The starting design is a nanobody with no well-defined position on its target, a DUF4258 domain-containing protein from Brevibacillus. However plausible, all the structures and binding effects here are computed, not measured.

Target: MQLLIMKHVRERMAERCITHDDVVTTIQNGHVVEAKEGRSVYTHGIIRVVATVHNNEMIVVFTVTYVSSYNRKAEALVMKLKITITEAYKILRNQDEETPP

Starting nanobody: QVQLQESGGGLVQAGGSLRLSCAASGSDIEDYLLTWYRQAPGKQREWVATMFEEGQIYYASSVEGRFTLSRDNAKNTVYLQMNSLKPEDTAVYYCNLIADYKEYWGQGTQVTVSS

The predicted pose of the binder on its target:
Amino acid sequence: MQLLIMKHVRERMAERCITHDDVVTTIQNGHVVEAKEGRSVYTHGIIRVVATVHNNEMIVVFTVTYVSSYNRKAEALVMKLKITITEAYKILRNQDEETPP
Amino acid sequence: QVQLQESGGGLVQAGGSLRLSCAASGSDIEDYLLTWYRQAPGKQREWVATMFEEGQIYYASSVEGRFTLSRDNAKNTVYLQMNSLKPEDTAVYYCNLIADYKEYWGQGTQVTVSS
Repeated sequence: MQLLIMKHVRERMAERCITHDDVVTTIQNGHVVEAKEGRSVYTHGIIRVVATVHNNEMIVVFTVTYVSSYNRKAEALVMKLKITITEAYKILRNQDEETPP
Repeated sequence: QVQLQESGGGLVQAGGSLRLSCAASGSDIEDYLLTWYRQAPGKQREWVATMFEEGQIYYASSVEGRFTLSRDNAKNTVYLQMNSLKPEDTAVYYCNLIADYKEYWGQGTQVTVSS
């Protein structure tokens, strides 16, 4: 089974410091929150992945986001520290590595 | 705002060919994941073929070698050329566009393959 990620999703992942491994982990270990119209929503920790599963042959990822509370933390850092959103996510992800959820 | 219109379905003898079209309005198709699905009565919707933004194409193993997906950006239309048709290809075929939080479906076009 192949895992394919749309180009614009890969670009958004880079901006938000979400790695390919984050997506793989979320799909493999995540809980399916809902499935409708051929979509699967995987949630694991702070990451949510929306994908379409094609005949058990291919998984196509078309949305990757953080949970809302994590996004709010990043936005608060932007406001407090006057940094870019990318820099804020980088700070948060480094903190997560040192302080596991 | 994006609207999809499928056409080209019909009744055809086994071994025959059909070309399905999906014309889009309201957005450029090259910005989307372009997918054909099909659904026979009483069965789950089945993936047929997908074209990525960059032009890479993937086919379900059941249709690979017989079906060809293409697009014409100037006409904002995606095509599914179906050759060597079999009775098991009988279904309503749906065109689908997906990007991020946007998903659009056509109404479907019936393909019936008689033996």

Residues are numbered sequentially along each chain, not by an antibody scheme.

What does Leu33Trp + Ile98Tyr do to the nanobody?

Prediction: The mutant underperforms the start in silico. Aromatic rings replace aliphatic side chains in the CDR1 and CDR3 loops, but no reliable binding mode emerges to explain the result.

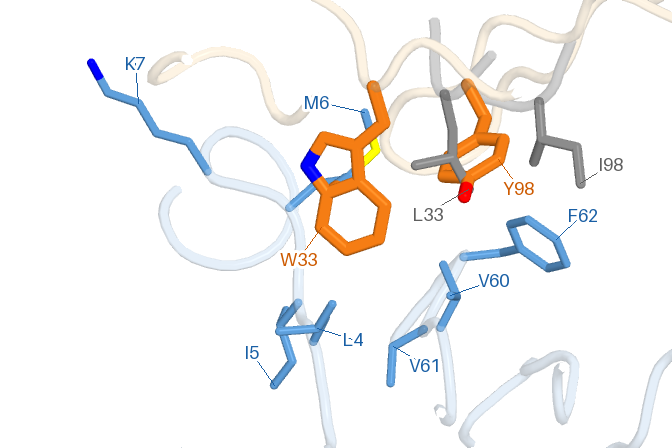
Leu33Trp + Ile98Tyr near target Met6, Val60 and Phe62, with old side chains gray, new ones orange and target residues blue. Only one of the repeated predictions is pictured each time, with dashes for its possible hydrogen bonds; the discussion ignores those that don't recur across predictions.

What about Glu53Asp, in CDR2?

Prediction: Computed affinity falls. The side chain shortens and keeps its charge, but with the nanobody's placement still uncertain, contacts offer no explanation.

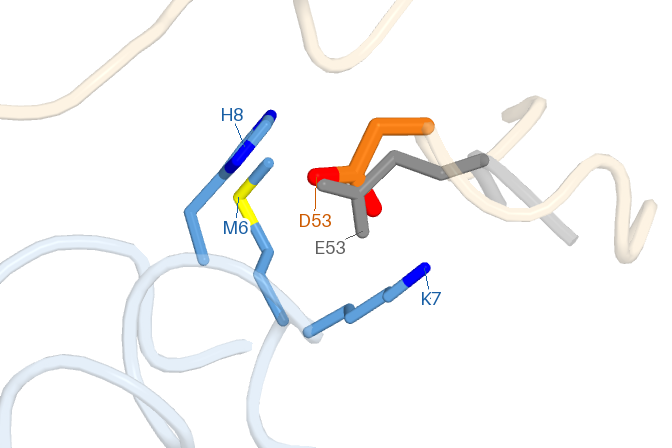
Glu53Asp beside target Met6, Lys7 and His8.

How does Leu33Val fare?

Prediction: It underperforms the start in silico. A smaller hydrophobic residue in CDR1 leaves the binding mode, and the cause, unresolved.

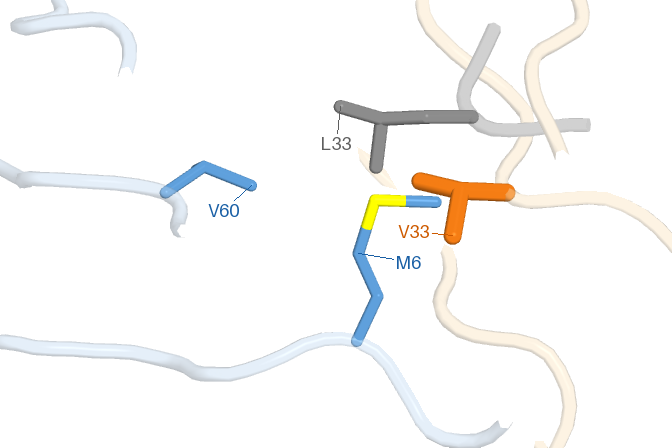
Leu33Val with target Met6 and Val60.

What happens with Ile98Tyr alone?

Prediction: Modelled affinity rises, making this the best design so far. The nanobody now settles into place, with Tyr98 against target Met6 and Phe62. A broad ring plausibly covers these hydrophobic side chains better than isoleucine does. The comparison also points to Trp33 as the liability in the first mutant.

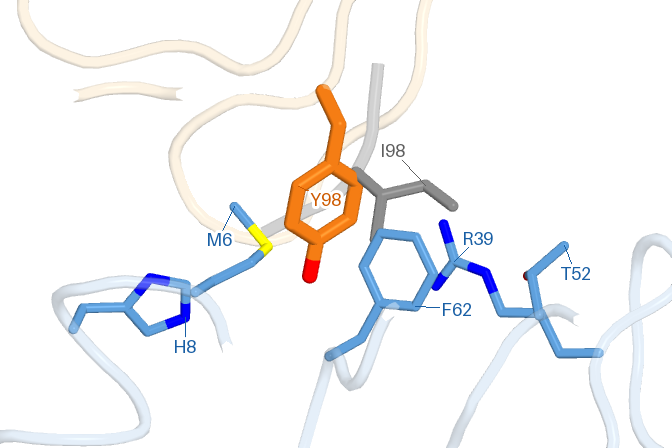
Ile98Tyr among target Met6, Arg39 and Phe62.

Building on that design, what does Leu33Asn + Tyr98Lys do?

Prediction: Expected affinity falls sharply. Binder Leu33 and Tyr98 both lean on target Met6, and without them the placement becomes uncertain. Polar and charged replacements probably suit this greasy patch poorly.

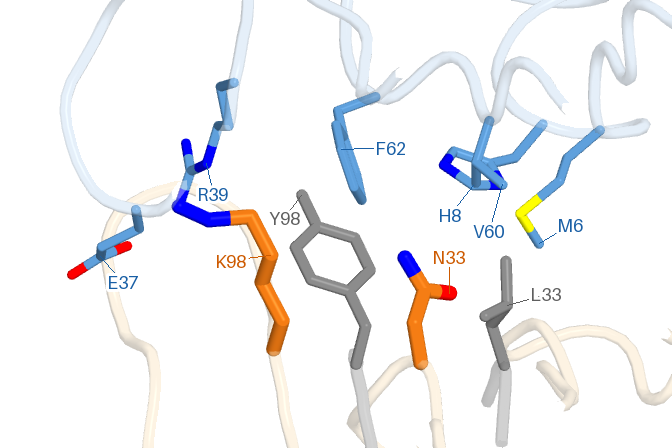
Leu33Asn + Tyr98Lys near target Met6, Val60 and Phe62.

How about Glu53Leu + Tyr58Leu, both in CDR2?

Prediction: The mutant heavily underperforms in silico. Binder Glu53 hydrogen-bonds to target His8 and the backbone of target Lys7, while Tyr58 lies against target Gln2, Leu4 and Met58. Leucine offers neither side-chain hydrogen bonds nor a ring, and either loss could explain why the defined binding mode disappears.

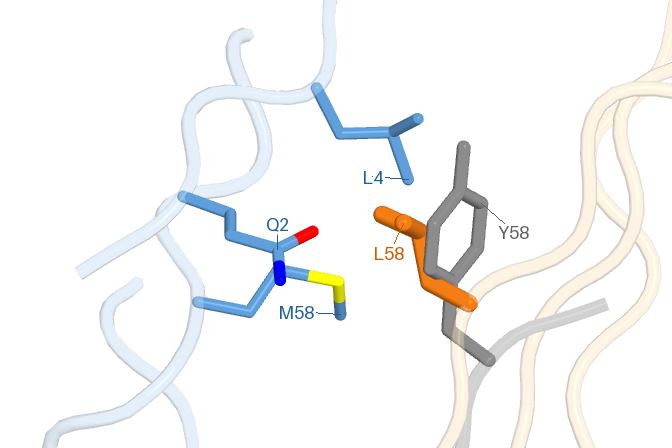
Tyr58Leu with target Gln2, Leu4 and Met58.

What comes of Tyr58Phe + Tyr98Glu?

Prediction: Computed affinity falls steeply, and the nanobody cannot be placed reliably. Position 58 loses only a hydroxyl, so a charge facing target Met6 and Phe62 is the likelier cause, though neither substitution is tested alone.

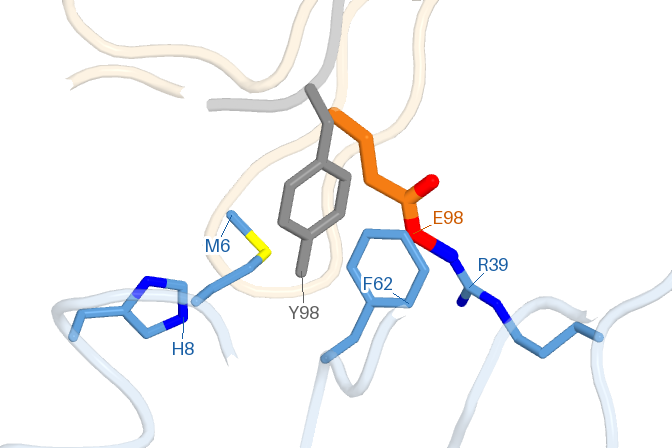
Tyr98Glu near target Met6, Arg39 and Phe62.

And Tyr58Leu + Tyr98Leu?

Prediction: This pair underperforms by a wide margin in silico. The rings that meet target Met58 and Phe62 are gone, as is any dependable placement, suggesting that hydrophobicity alone is not enough.

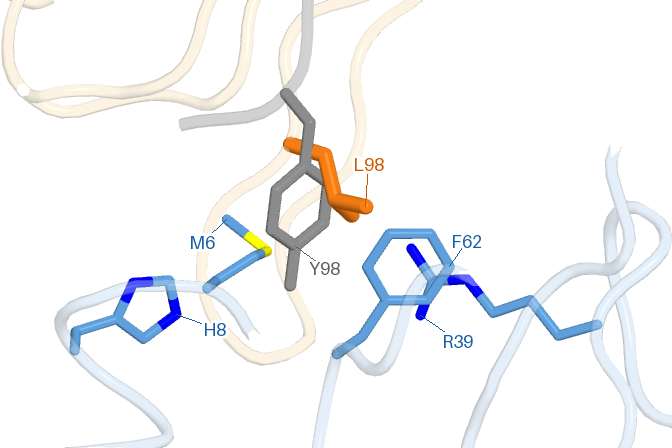
Tyr98Leu near target Met6, Arg39 and Phe62.

What is the effect of Phe52Ser + Glu103His?

Prediction: The mutant outperforms the best design so far in silico, and both substitutions carry forward. In CDR3, Glu103 forms a salt bridge with target Arg39 but sits near the like charge of target Glu37. His103 instead hydrogen-bonds to that arginine and touches target Phe62, which binder Leu33 now reaches too. In CDR2, Ser52 keeps target Leu4 but gives up target Met58 and Val60. Relief of repulsion may drive the gain, but the two effects cannot be separated.

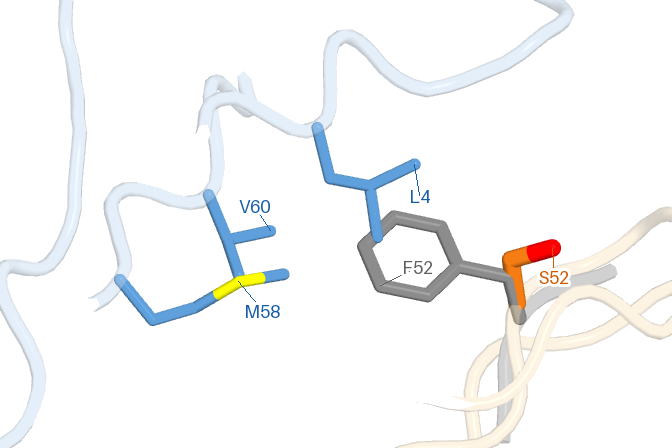
Phe52Ser with target Leu4, Met58 and Val60.

Where does Glu54Arg + Tyr101Arg lead?

Prediction: Modelled affinity falls a long way. Binder Glu54, in CDR2, forms a salt bridge with target Arg10, so arginine there probably turns attraction into repulsion. In CDR3, Arg101 also loses tyrosine's faint contact with target His8.

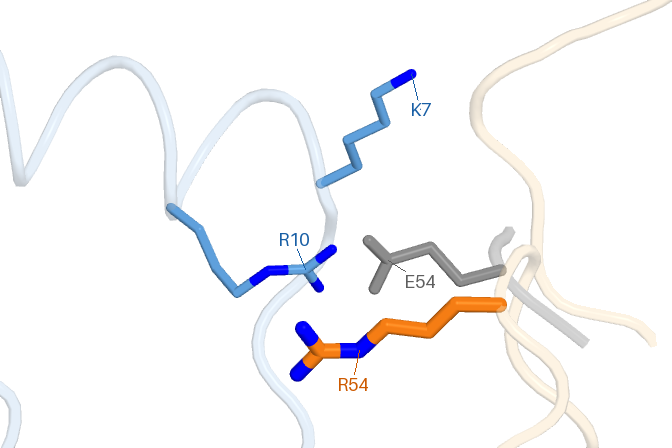
Glu54Arg beside target Lys7 and Arg10.

How does Glu53Asp + Tyr58Glu compare?

Prediction: It underperforms badly in silico, with no clear binding mode. Replacing a ring with a charge beside target Leu4 and Met58 is plausibly costly, and shortening binder residue 53 may disturb its hydrogen bonds.

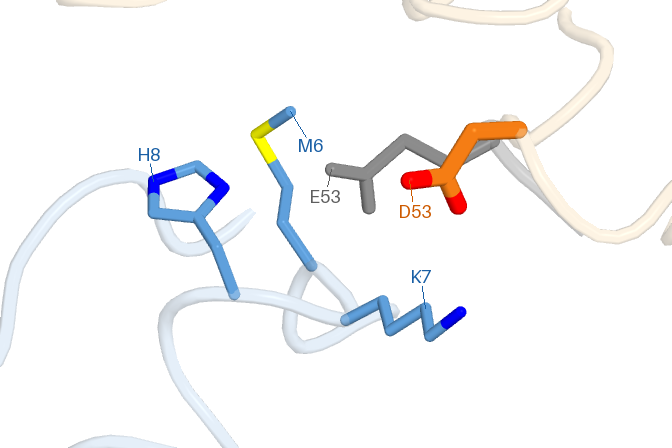
Glu53Asp, overlaid on the earlier design's pose, with target Met6, Lys7 and His8.

What about Tyr32Lys + Glu53Asp?

Prediction: Expected affinity rises, and this becomes the best design so far. Residue 32, in CDR1, makes no lasting target contact in either form. Asp53 still touches target Met6 and bonds to the Lys7 backbone, but lets go of target His8. Binder Thr50 gains target Met58, and binder His103 and Trp105 engage target Glu37 as the bond to target Arg39 disappears. Glu53Asp alone underperforms in the starting design, so context seems to matter, and the contacts do not clearly explain the gain.

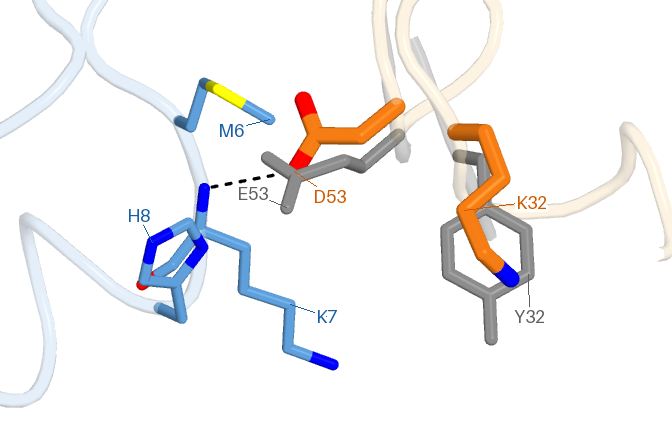
Tyr32Lys + Glu53Asp with target Met6, Lys7 and His8.

What does Thr50Leu + Ser52Val do in CDR2?

Prediction: Computed affinity falls sharply. Thr50 rests on target Met58, whereas Leu50 only grazes that area. Val52 adds target Met6 to its Leu4 contact, and binder Glu54 switches its salt bridge from target Arg10 to Lys7. The added bulk may shift the loop unfavorably.

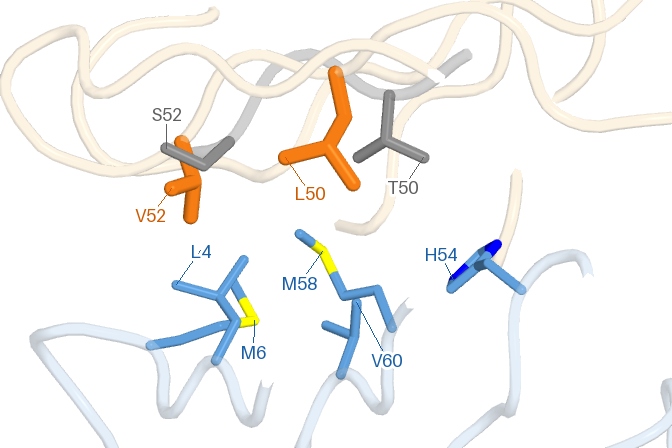
Thr50Leu + Ser52Val among target Leu4, Met6, Met58 and Val60.

How does Ile57Lys + Lys102Glu fare?

Prediction: Modelled affinity is essentially unchanged, and the pair is not kept. Neither position, in CDR2 and CDR3 respectively, steadily touches the target before or after, which probably explains the tolerance.

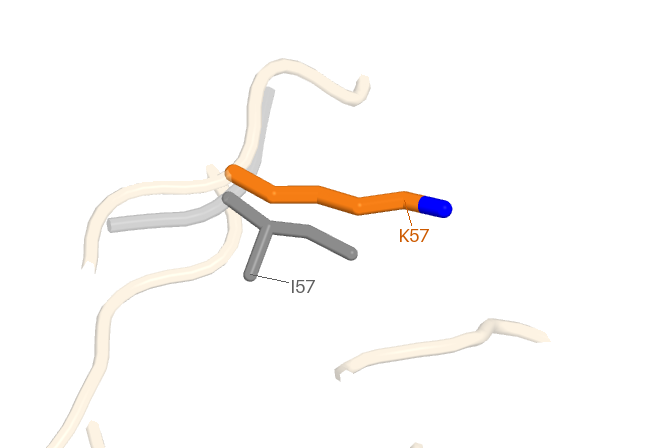
Ile57Lys, with no target residue near enough to draw.

What follows from Ser52Asn + Tyr98Asn?

Prediction: The mutant greatly underperforms in silico. Asn52 retains target Leu4, but Asn98 loses target Met6 and merely brushes target Arg39 and Phe62. The missing ring is the likelier cause.

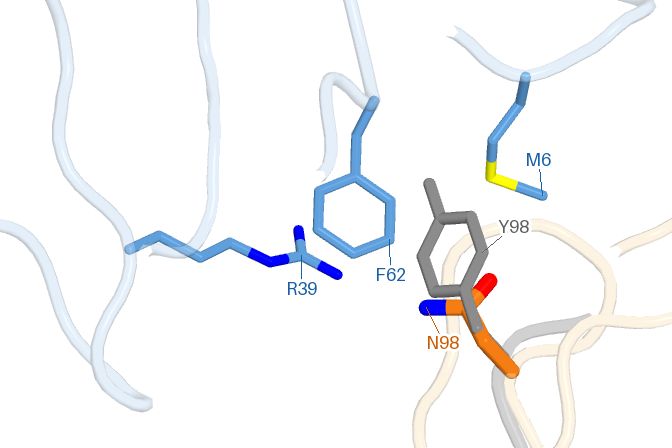
Tyr98Asn with target Met6, Arg39 and Phe62.

What happens with Tyr58Leu + Tyr98Phe?

Prediction: Expected affinity falls. Phe98 preserves the contacts with target Met6 and Phe62. Leu58 keeps target Met58 and trades target Gln2 for Leu4, while binder Thr50 loses its contact. Retaining a ring at 98 may explain why the drop is milder than for the earlier double leucine mutant, although the backgrounds differ.

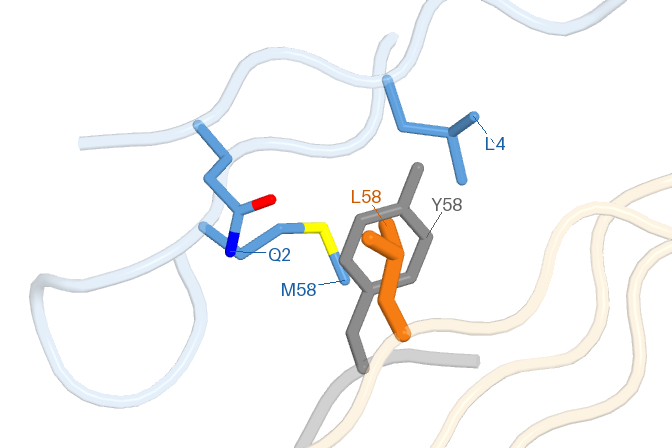
Tyr58Leu beside target Gln2, Leu4 and Met58.

The best design overall is Tyr32Lys + Phe52Ser + Glu53Asp + Ile98Tyr + Glu103His. It far outperforms the start in silico, and its interface is predicted with moderate confidence.

Final nanobody: QVQLQESGGGLVQAGGSLRLSCAASGSDIEDKLLTWYRQAPGKQREWVATMSDEGQIYYASSVEGRFTLSRDNAKNTVYLQMNSLKPEDTAVYYCNLYADYKHYWGQGTQVTVSS

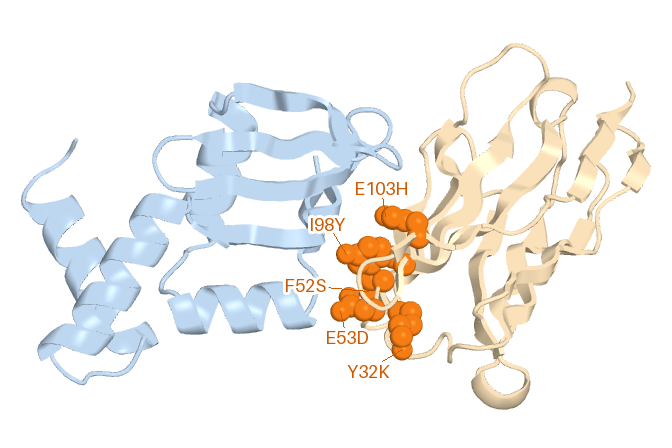
The final complex, with the target pale blue, the nanobody pale orange and substituted side chains as orange spheres.

So what does this target want? The predictions favor an aromatic ring at binder position 98 and leucine at 33, together covering target Met6 and Phe62. Ile98Tyr is the only gain traced to a single substitution. Along target Leu4 and Met58, they favor Tyr58 with small side chains at 50 and 52, though that evidence comes from paired changes.

Around these hydrophobic patches, the favored design has an acidic residue at 53 bonding to the target Lys7 backbone, Glu54 pairing with target Arg10, and Tyr101 bonding to target Arg12. His103 and Trp105 meet target Glu37 without a competing negative charge. The framework contributes too, with Tyr37 and Trp47 against target His54 and Ser61 bonding to target Glu57.

The predictions argue against losing the ring at 58 or 98, enlarging 50 and 52 together, or placing a positive charge opposite target Arg10.